Interviewer: The target is a 3-hydroxymyristoyl/3-hydroxydecanoyl-(acyl carrier protein) dehydratase from Arcicella.

Its sequence is: MNILEIDLLVNVDNVANFLPQQAPFIMVDSLLETTENTAISQFLVKSDNVLVNDGILQESGLIENIAQTIALKAGYESVLRNEKPQVGFIVQIKDLSILDFPKIGDVITTKIEILMNLQQMLVIKGESFCDEKVLAICEMRVFLDNPTKA

The starting design, a 93-residue minibinder, is: DDFSFDFFGFPGDDYTLLLAFPFDDDDDDDFEFVEIKNYEDFEKFEKELKKKVDEDGDDDDDEENLEIFLRYYRQKLQAYLKFKEEEEEEERQ

Predicted structure:
Amino acid sequence: MNILEIDLLVNVDNVANFLPQQAPFIMVDSLLETTENTAISQFLVKSDNVLVNDGILQESGLIENIAQTIALKAGYESVLRNEKPQVGFIVQIKDLSILDFPKIGDVITTKIEILMNLQQMLVIKGESFCDEKVLAICEMRVFLDNPTKA
Amino acid sequence: DDFSFDFFGFPGDDYTLLLAFPFDDDDDDDFEFVEIKNYEDFEKFEKELKKKVDEDGDDDDDEENLEIFLRYYRQKLQAYLKFKEEEEEEERQ
Repeated sequence: MNILEIDLLVNVDNVANFLPQQAPFIMVDSLLETTENTAISQFLVKSDNVLVNDGILQESGLIENIAQTIALKAGYESVLRNEKPQVGFIVQIKDLSILDFPKIGDVITTKIEILMNLQQMLVIKGESFCDEKVLAICEMRVFLDNPTKA
Repeated sequence: DDFSFDFFGFPGDDYTLLLAFPFDDDDDDDFEFVEIKNYEDFEKFEKELKKKVDEDGDDDDDEENLEIFLRYYRQKLQAYLKFKEEEEEEERQ
């Protein structure tokens, strides 16, 4: 559902403050909501995006968008505690299913759910959508480095 | 700062892809980080990772997931190298 004038937890003007990544490799624009174990993000596919090829966001861009939604949730929570955003690494990708590739101009909505928290290892299910159509689904294992002093 | 780094867009003159994999068989929480600056570095990493998967036993899911994992990081490296090349071209003009 696309609602005009929504207040965002993180928006395109400040998203970089909550991520370890930097432009032009940021693949998420906003954080719409987060709970203890879930998050929802949005991302506009632009023509100059480094993972866009032949007018579409490539497989790696879909994977990266899901991973950076996880990172954005963690970074948002860390910044609220006056800590640096945590560095994370994808250590496993499982059951990747890509049903369609988004085009330039599409807005991707991505939902993640933390299935298991094994301290520094998170098992996460990610799903991305455009116009209520599922684009990609996967499970990821993400290693989060220990928090560092600010 | 042995562990503090970003994928793509790491501050400084070098944009490097840093990858992590287990380096201690007795401790799954420990990762060794590998700096990937070019395709030669990636090919070496790819060979070493495939060797570890083969040695530790395998099933069909492990090989499929490894190929997805390697494809993901190869595409990120391609994007990084393309960006670096374009950046260098702009500076020469």

What is the site like?

Designer: It combines target strands bearing Phe89, Ile90, Val91 and Ile93, a helical stretch with acidic Glu59 and Glu64, and loops carrying Pro24, Phe25 and Val50. Every structure and binding outcome here comes from computation rather than experiment.

Interviewer: Each candidate faces the incumbent, the best design so far. What is the impact of glutamate in place of Asp29 and tyrosine in place of Phe69?

Designer: Predicted binding is about the same, so the start remains the incumbent. The pose shifts, the longer Glu29 forms a salt bridge with target Arg141, and Tyr69 still rests against target Val91. An exposed salt bridge may gain little over contact with water.

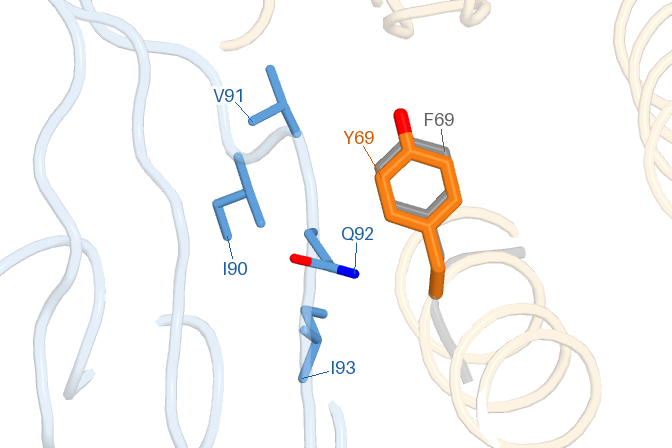
Tyrosine (orange) in place of binder Phe69 (gray), with target Ile90, Val91, Gln92 and Ile93 (blue). Each close-up shows one of several predicted models, with close polar atoms joined by dashes; only those that persist from model to model count as bonds in the text.

Interviewer: Does tyrosine in place of Phe69, with tryptophan in place of Tyr73, push affinity up or down?

Designer: Neither, the predictions suggest, so both are dropped. On the binder's second helix, ring 69 moves from target Val91 to Gln92 and Ile93. Trp73 only grazes target Ile90, losing tyrosine's hydrogen bond to that backbone, which may be dispensable.

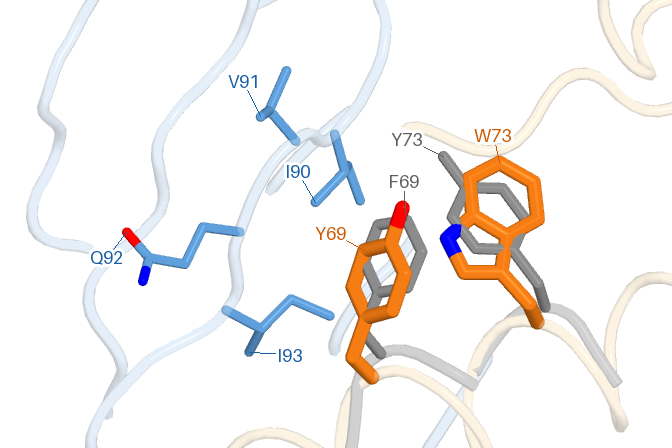
Tyrosine in place of binder Phe69 and tryptophan in place of Tyr73, with target Ile90 through Ile93.

Interviewer: Should I worry about leucine in place of Phe3 and tyrosine in place of Phe8?

Designer: Yes, binding is predicted to worsen, so the incumbent stays. In the binder's opening loop, position 3 loses its faint touch on target Asp145, and ring 8 leaves target Phe25 for Phe89. The shifted pose adds contacts but separates binder Phe31 and Phe69 from target Val91, perhaps a poor trade.

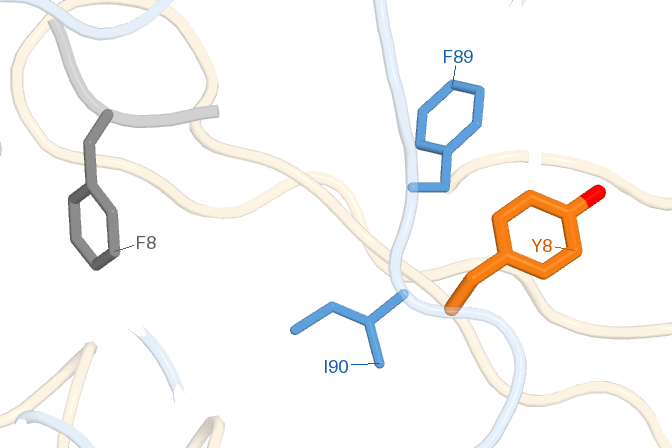
Tyrosine in place of binder Phe8, with target Phe89 and Ile90 and the old binder overlaid on the new pose.

Interviewer: What comes of leucine in place of Phe31 and lysine in place of Arg71?

Designer: Computed binding is essentially unaffected, and neither is kept. On the second strand, Leu31 retains target Val91 and Phe143 but loses Met121. Helical Lys71 preserves the salt bridge to target Glu59. Both conserve the original chemistry, which may suffice.

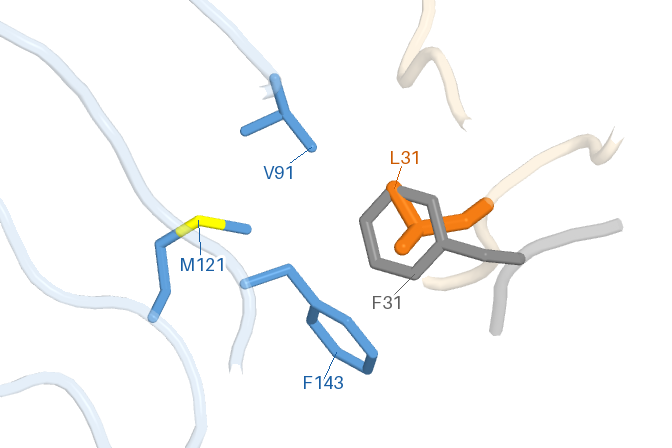
Leucine in place of binder Phe31, with target Val91, Met121 and Phe143.

Interviewer: Which way does affinity go with leucine in place of Phe7 and valine in place of Phe83?

Designer: Neither way, as modelled, so the incumbent holds. Loop residue 7 gives up target Phe89 and merely brushes Ile90. Helical Val83 still meets target Pro24 and Phe25, and binder Tyr15 joins it at Phe25, so a ring at 83 seems optional.

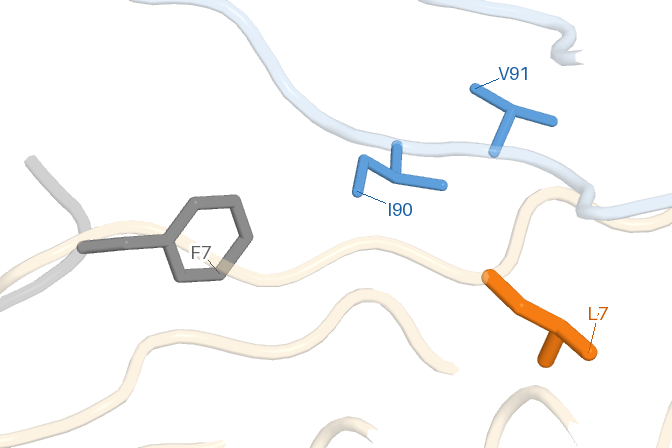
Leucine in place of binder Phe7, with target Ile90 and Val91 and the old binder overlaid on the new pose.

Interviewer: Could leucine in place of Ile68 and glutamine in place of Phe83 harm binding?

Designer: Yes, it is expected to weaken, and both are discarded. Helical Leu68 keeps target Ile93 and Leu96, and Gln83 keeps target Pro24 and Phe25, but binder Gln75 loses its hydrogen bond to target Ser60's backbone. A polar amide may suit those nonpolar rings poorly, though either mutation could be responsible.

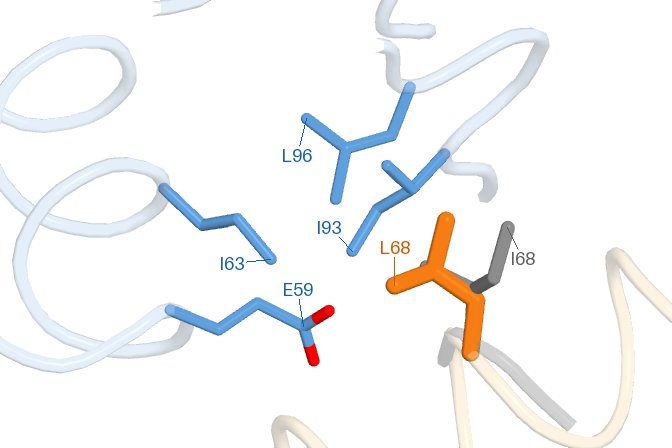
Leucine in place of binder Ile68, with target Ile63, Ile93 and Leu96.

Interviewer: What is the effect of leucine in place of Phe3 and alanine in place of Phe8?

Designer: Predicted strength hardly changes, so neither carries forward. Leu3 again lacks a steady partner, and Ala8 leaves target Phe25, only skimming Gln21. New contacts, including binder Phe33 against target Phe143, may compensate. Since Leu3 is shared, the earlier setback points toward tyrosine at 8.

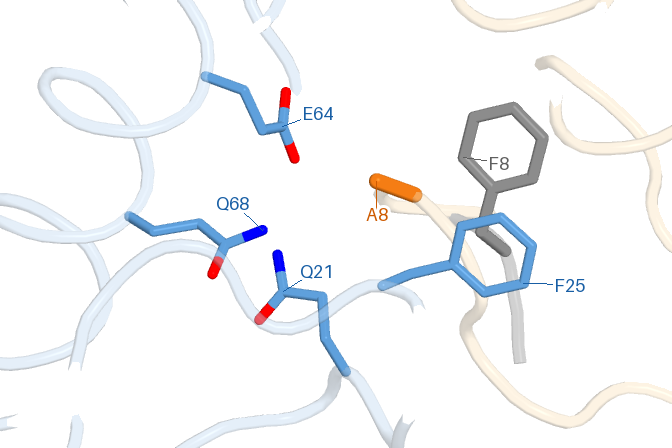
Alanine in place of binder Phe8, with target Gln21 and Phe25.

Interviewer: Up or down for tyrosine in place of both Asp6 and Arg71?

Designer: Far down in predicted affinity, so the incumbent stays. The pose shifts, and loop residue 6 trades glancing contacts with target Pro20 and Val87 for one with Val91. Tyr71 hydrogen-bonds to target Glu59 but cannot pair with its charge. That loss is a plausible cause, though not isolated.

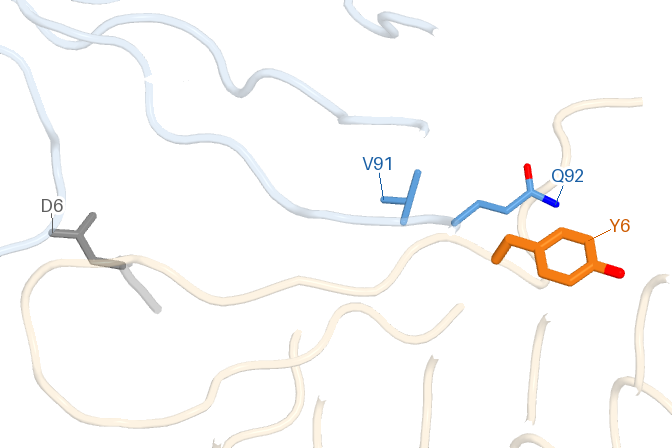
Tyrosine in place of binder Asp6, with target Val91 and Gln92 and the old binder overlaid on the new pose.

Interviewer: Should I be concerned about leucine in place of Phe33, with lysine in place of both Ile68 and Ala79?

Designer: Yes, predicted binding is far worse, and all are rejected. No reliable pose emerges, so the new contacts are unknown. Previously, strand residue Phe33 met target Phe89, Ile68 met target Ile93 and Leu96, and helical Ala79 met target Val50. Burying charges against such greasy partners is probably costly.

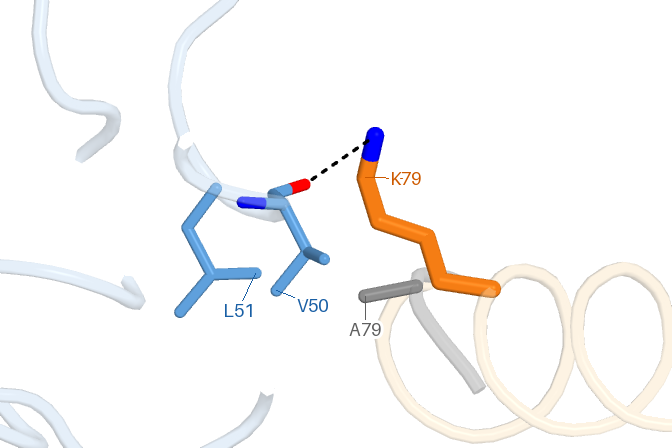
Lysine in place of binder Ala79, with target Val50 and Leu51.

Interviewer: What is the impact of glutamate in place of Phe10, arginine in place of Pro11 and valine in place of Phe83?

Designer: Predicted binding strength increases, making this the incumbent. Loop positions 10 and 11 lose their light touch on target Gln22, while Val83 holds target Pro24 and Phe25. The pose shifts, binder Asn65 hydrogen-bonds to target Asp95's backbone, and binder Phe69 gains target Ile90. The benefit may be indirect, and no single mutation can claim it.

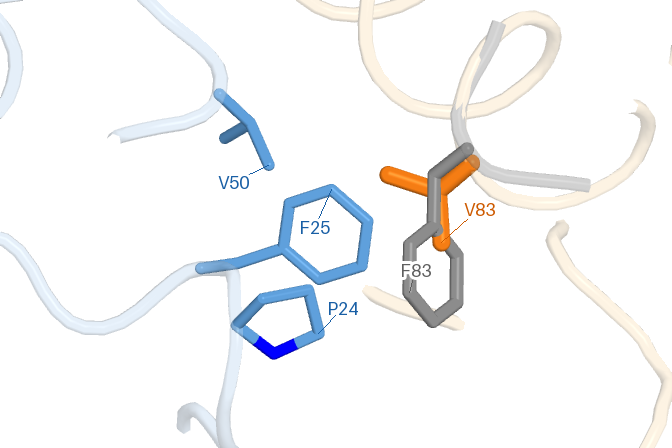
Valine in place of binder Phe83, with target Pro24, Phe25 and Val50.

Interviewer: Do valine in place of Ile68 and glycine in place of Gln75 raise or lower affinity?

Designer: They are predicted to raise it, and both join the incumbent. Val68 retains target Ile93 and Leu96. Helical Gly75 surrenders glutamine's hydrogen bonds to target Ser60, while binder Phe5 gains target Val87. Smaller side chains may let the helix settle better, but the contacts don't fully explain it.

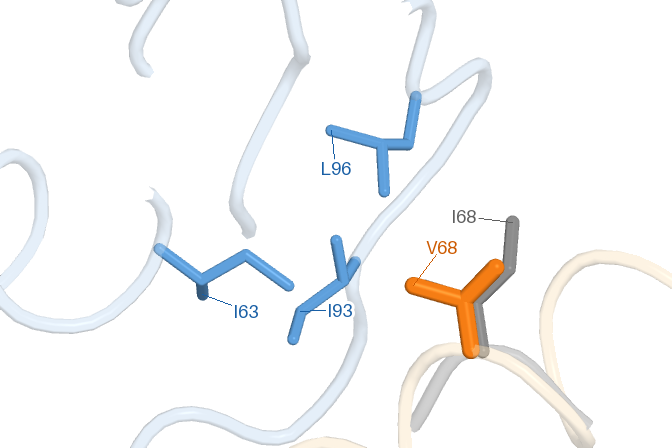
Valine in place of binder Ile68, with target Ile63, Ile93 and Leu96.

Interviewer: Is there cause for worry with leucine in place of Tyr15 and methionine in place of Val83?

Designer: Yes, modelled binding worsens greatly, so neither stays. Loop residue 15 loses target Phe25, while Met83 still touches target Pro24 and Phe25. The pose shifts, costing binder Phe5, Phe33 and Phe69 some hydrophobic contacts. Either the missing ring or the longer methionine could unsettle the fit.

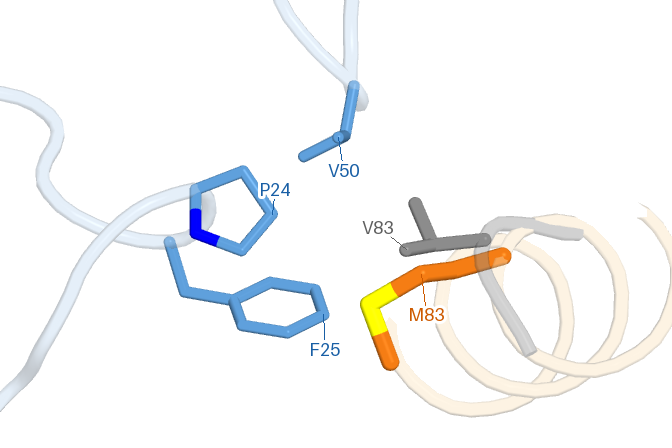
Methionine in place of binder Val83, with target Pro24, Phe25 and Val50.

Interviewer: What follows from leucine in place of Phe7, phenylalanine in place of Gly9 and methionine in place of Lys76?

Designer: Computed binding strength decreases, and the incumbent stands. There, Phe7 nestles against target Ile70, Ala71 and Gly88, sharing a backbone hydrogen bond with Gly88. In the shifted pose, Leu7 only brushes target Phe89, and Phe9 meets target Gln21. Helical Met76 touches target Leu51 and Glu64 but lacks lysine's salt bridge to Glu64. Either loss could matter.

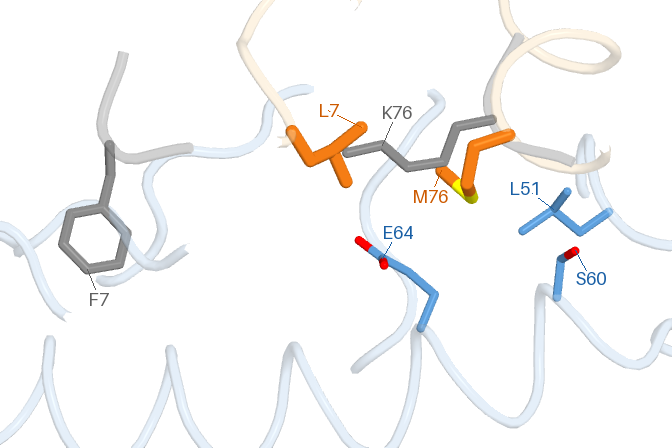
Leucine in place of binder Phe7 and methionine in place of Lys76, with target Leu51, Ser60 and Glu64 and the old binder overlaid on the new pose.

Interviewer: Which direction for alanine in place of Leu18, aspartate in place of Asn65 and phenylalanine in place of Tyr80?

Designer: Neither, by prediction, so none is adopted. On the first strand, Ala18 scarcely reaches target Phe89, which leucine leaned against. On the second helix, Phe80 keeps target Phe25. Asp65 gains a salt bridge to target Lys94 but lies near target Asp95, so attraction and repulsion may cancel.

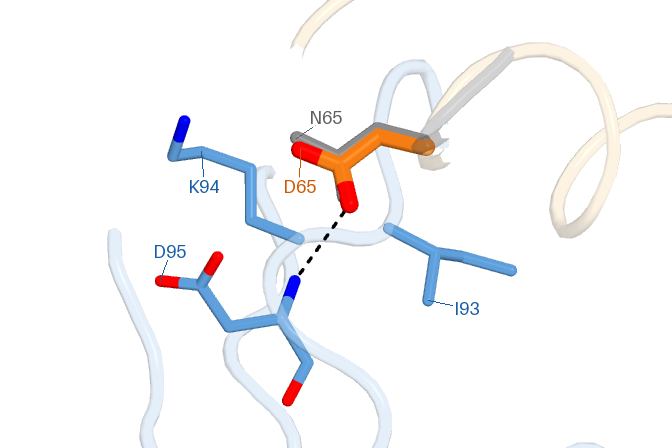
Aspartate in place of binder Asn65, with target Ile93, Lys94 and Asp95.

Interviewer: Might lysine in place of the binder's own Glu64, with aspartate in place of Asn65, damage binding?

Designer: No, they seem to leave predicted binding alone, and the incumbent remains. Binder position 64 has no stable target contact either way. Asp65 keeps asparagine's contacts with target Lys94 and Asp95's backbone, again near a like charge, now without the salt bridge.

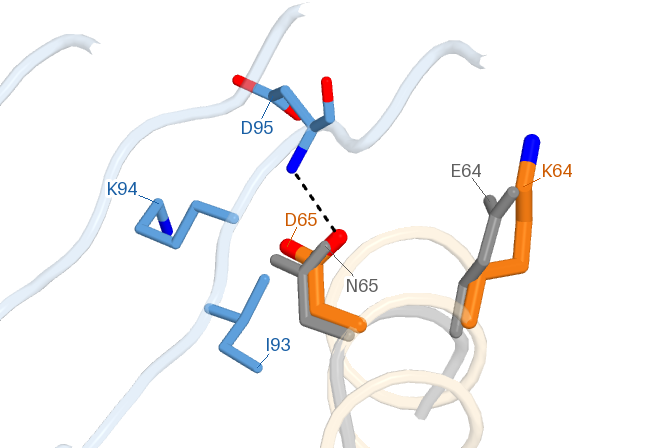
Aspartate in place of binder Asn65 and lysine in place of binder Glu64, with target Ile93, Lys94 and Asp95.

Interviewer: Which design is best overall?

Designer: The predictions favor the one carrying Glu10, Arg11, Val68, Gly75 and Val83, which outranks the start and has a confidently modelled interface.

Its sequence is: DDFSFDFFGERGDDYTLLLAFPFDDDDDDDFEFVEIKNYEDFEKFEKELKKKVDEDGDDDDDEENLEVFLRYYRGKLQAYLKVKEEEEEEERQ

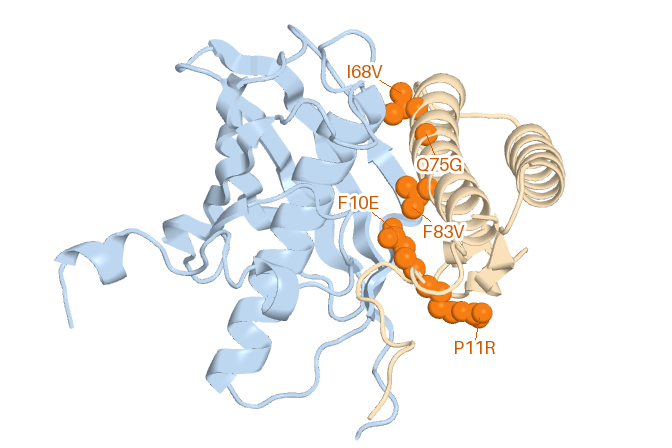
The final complex, with the target pale blue, the binder pale orange and side chains that differ from the start as orange spheres.

Interviewer: What does this target want from a binder?

Designer: The predictions favor hydrophobic cover for its strands, supplied by binder Phe5, Phe7, Phe8, Leu18, Phe31, Phe33, Val68 and Phe69. Binder Tyr72, never varied, spans target Ile63, Ile90 and Ile93 and hydrogen-bonds to target Glu64. Positive charges at binder 71 and 76 complement target Glu59 and Glu64, while binder Tyr15, Tyr80 and Val83 surround target Phe25.

They also favor compact residues along the binder's helix: valine at 68 and 83, glycine at 75 and alanine at 79. They disfavor candidates with lysine at 68 and 79, neutral replacements at 71 or 76, tyrosine at 8, leucine at 15, or glutamine or methionine at 83. Because these mutations come in groups, each individual preference remains an inference.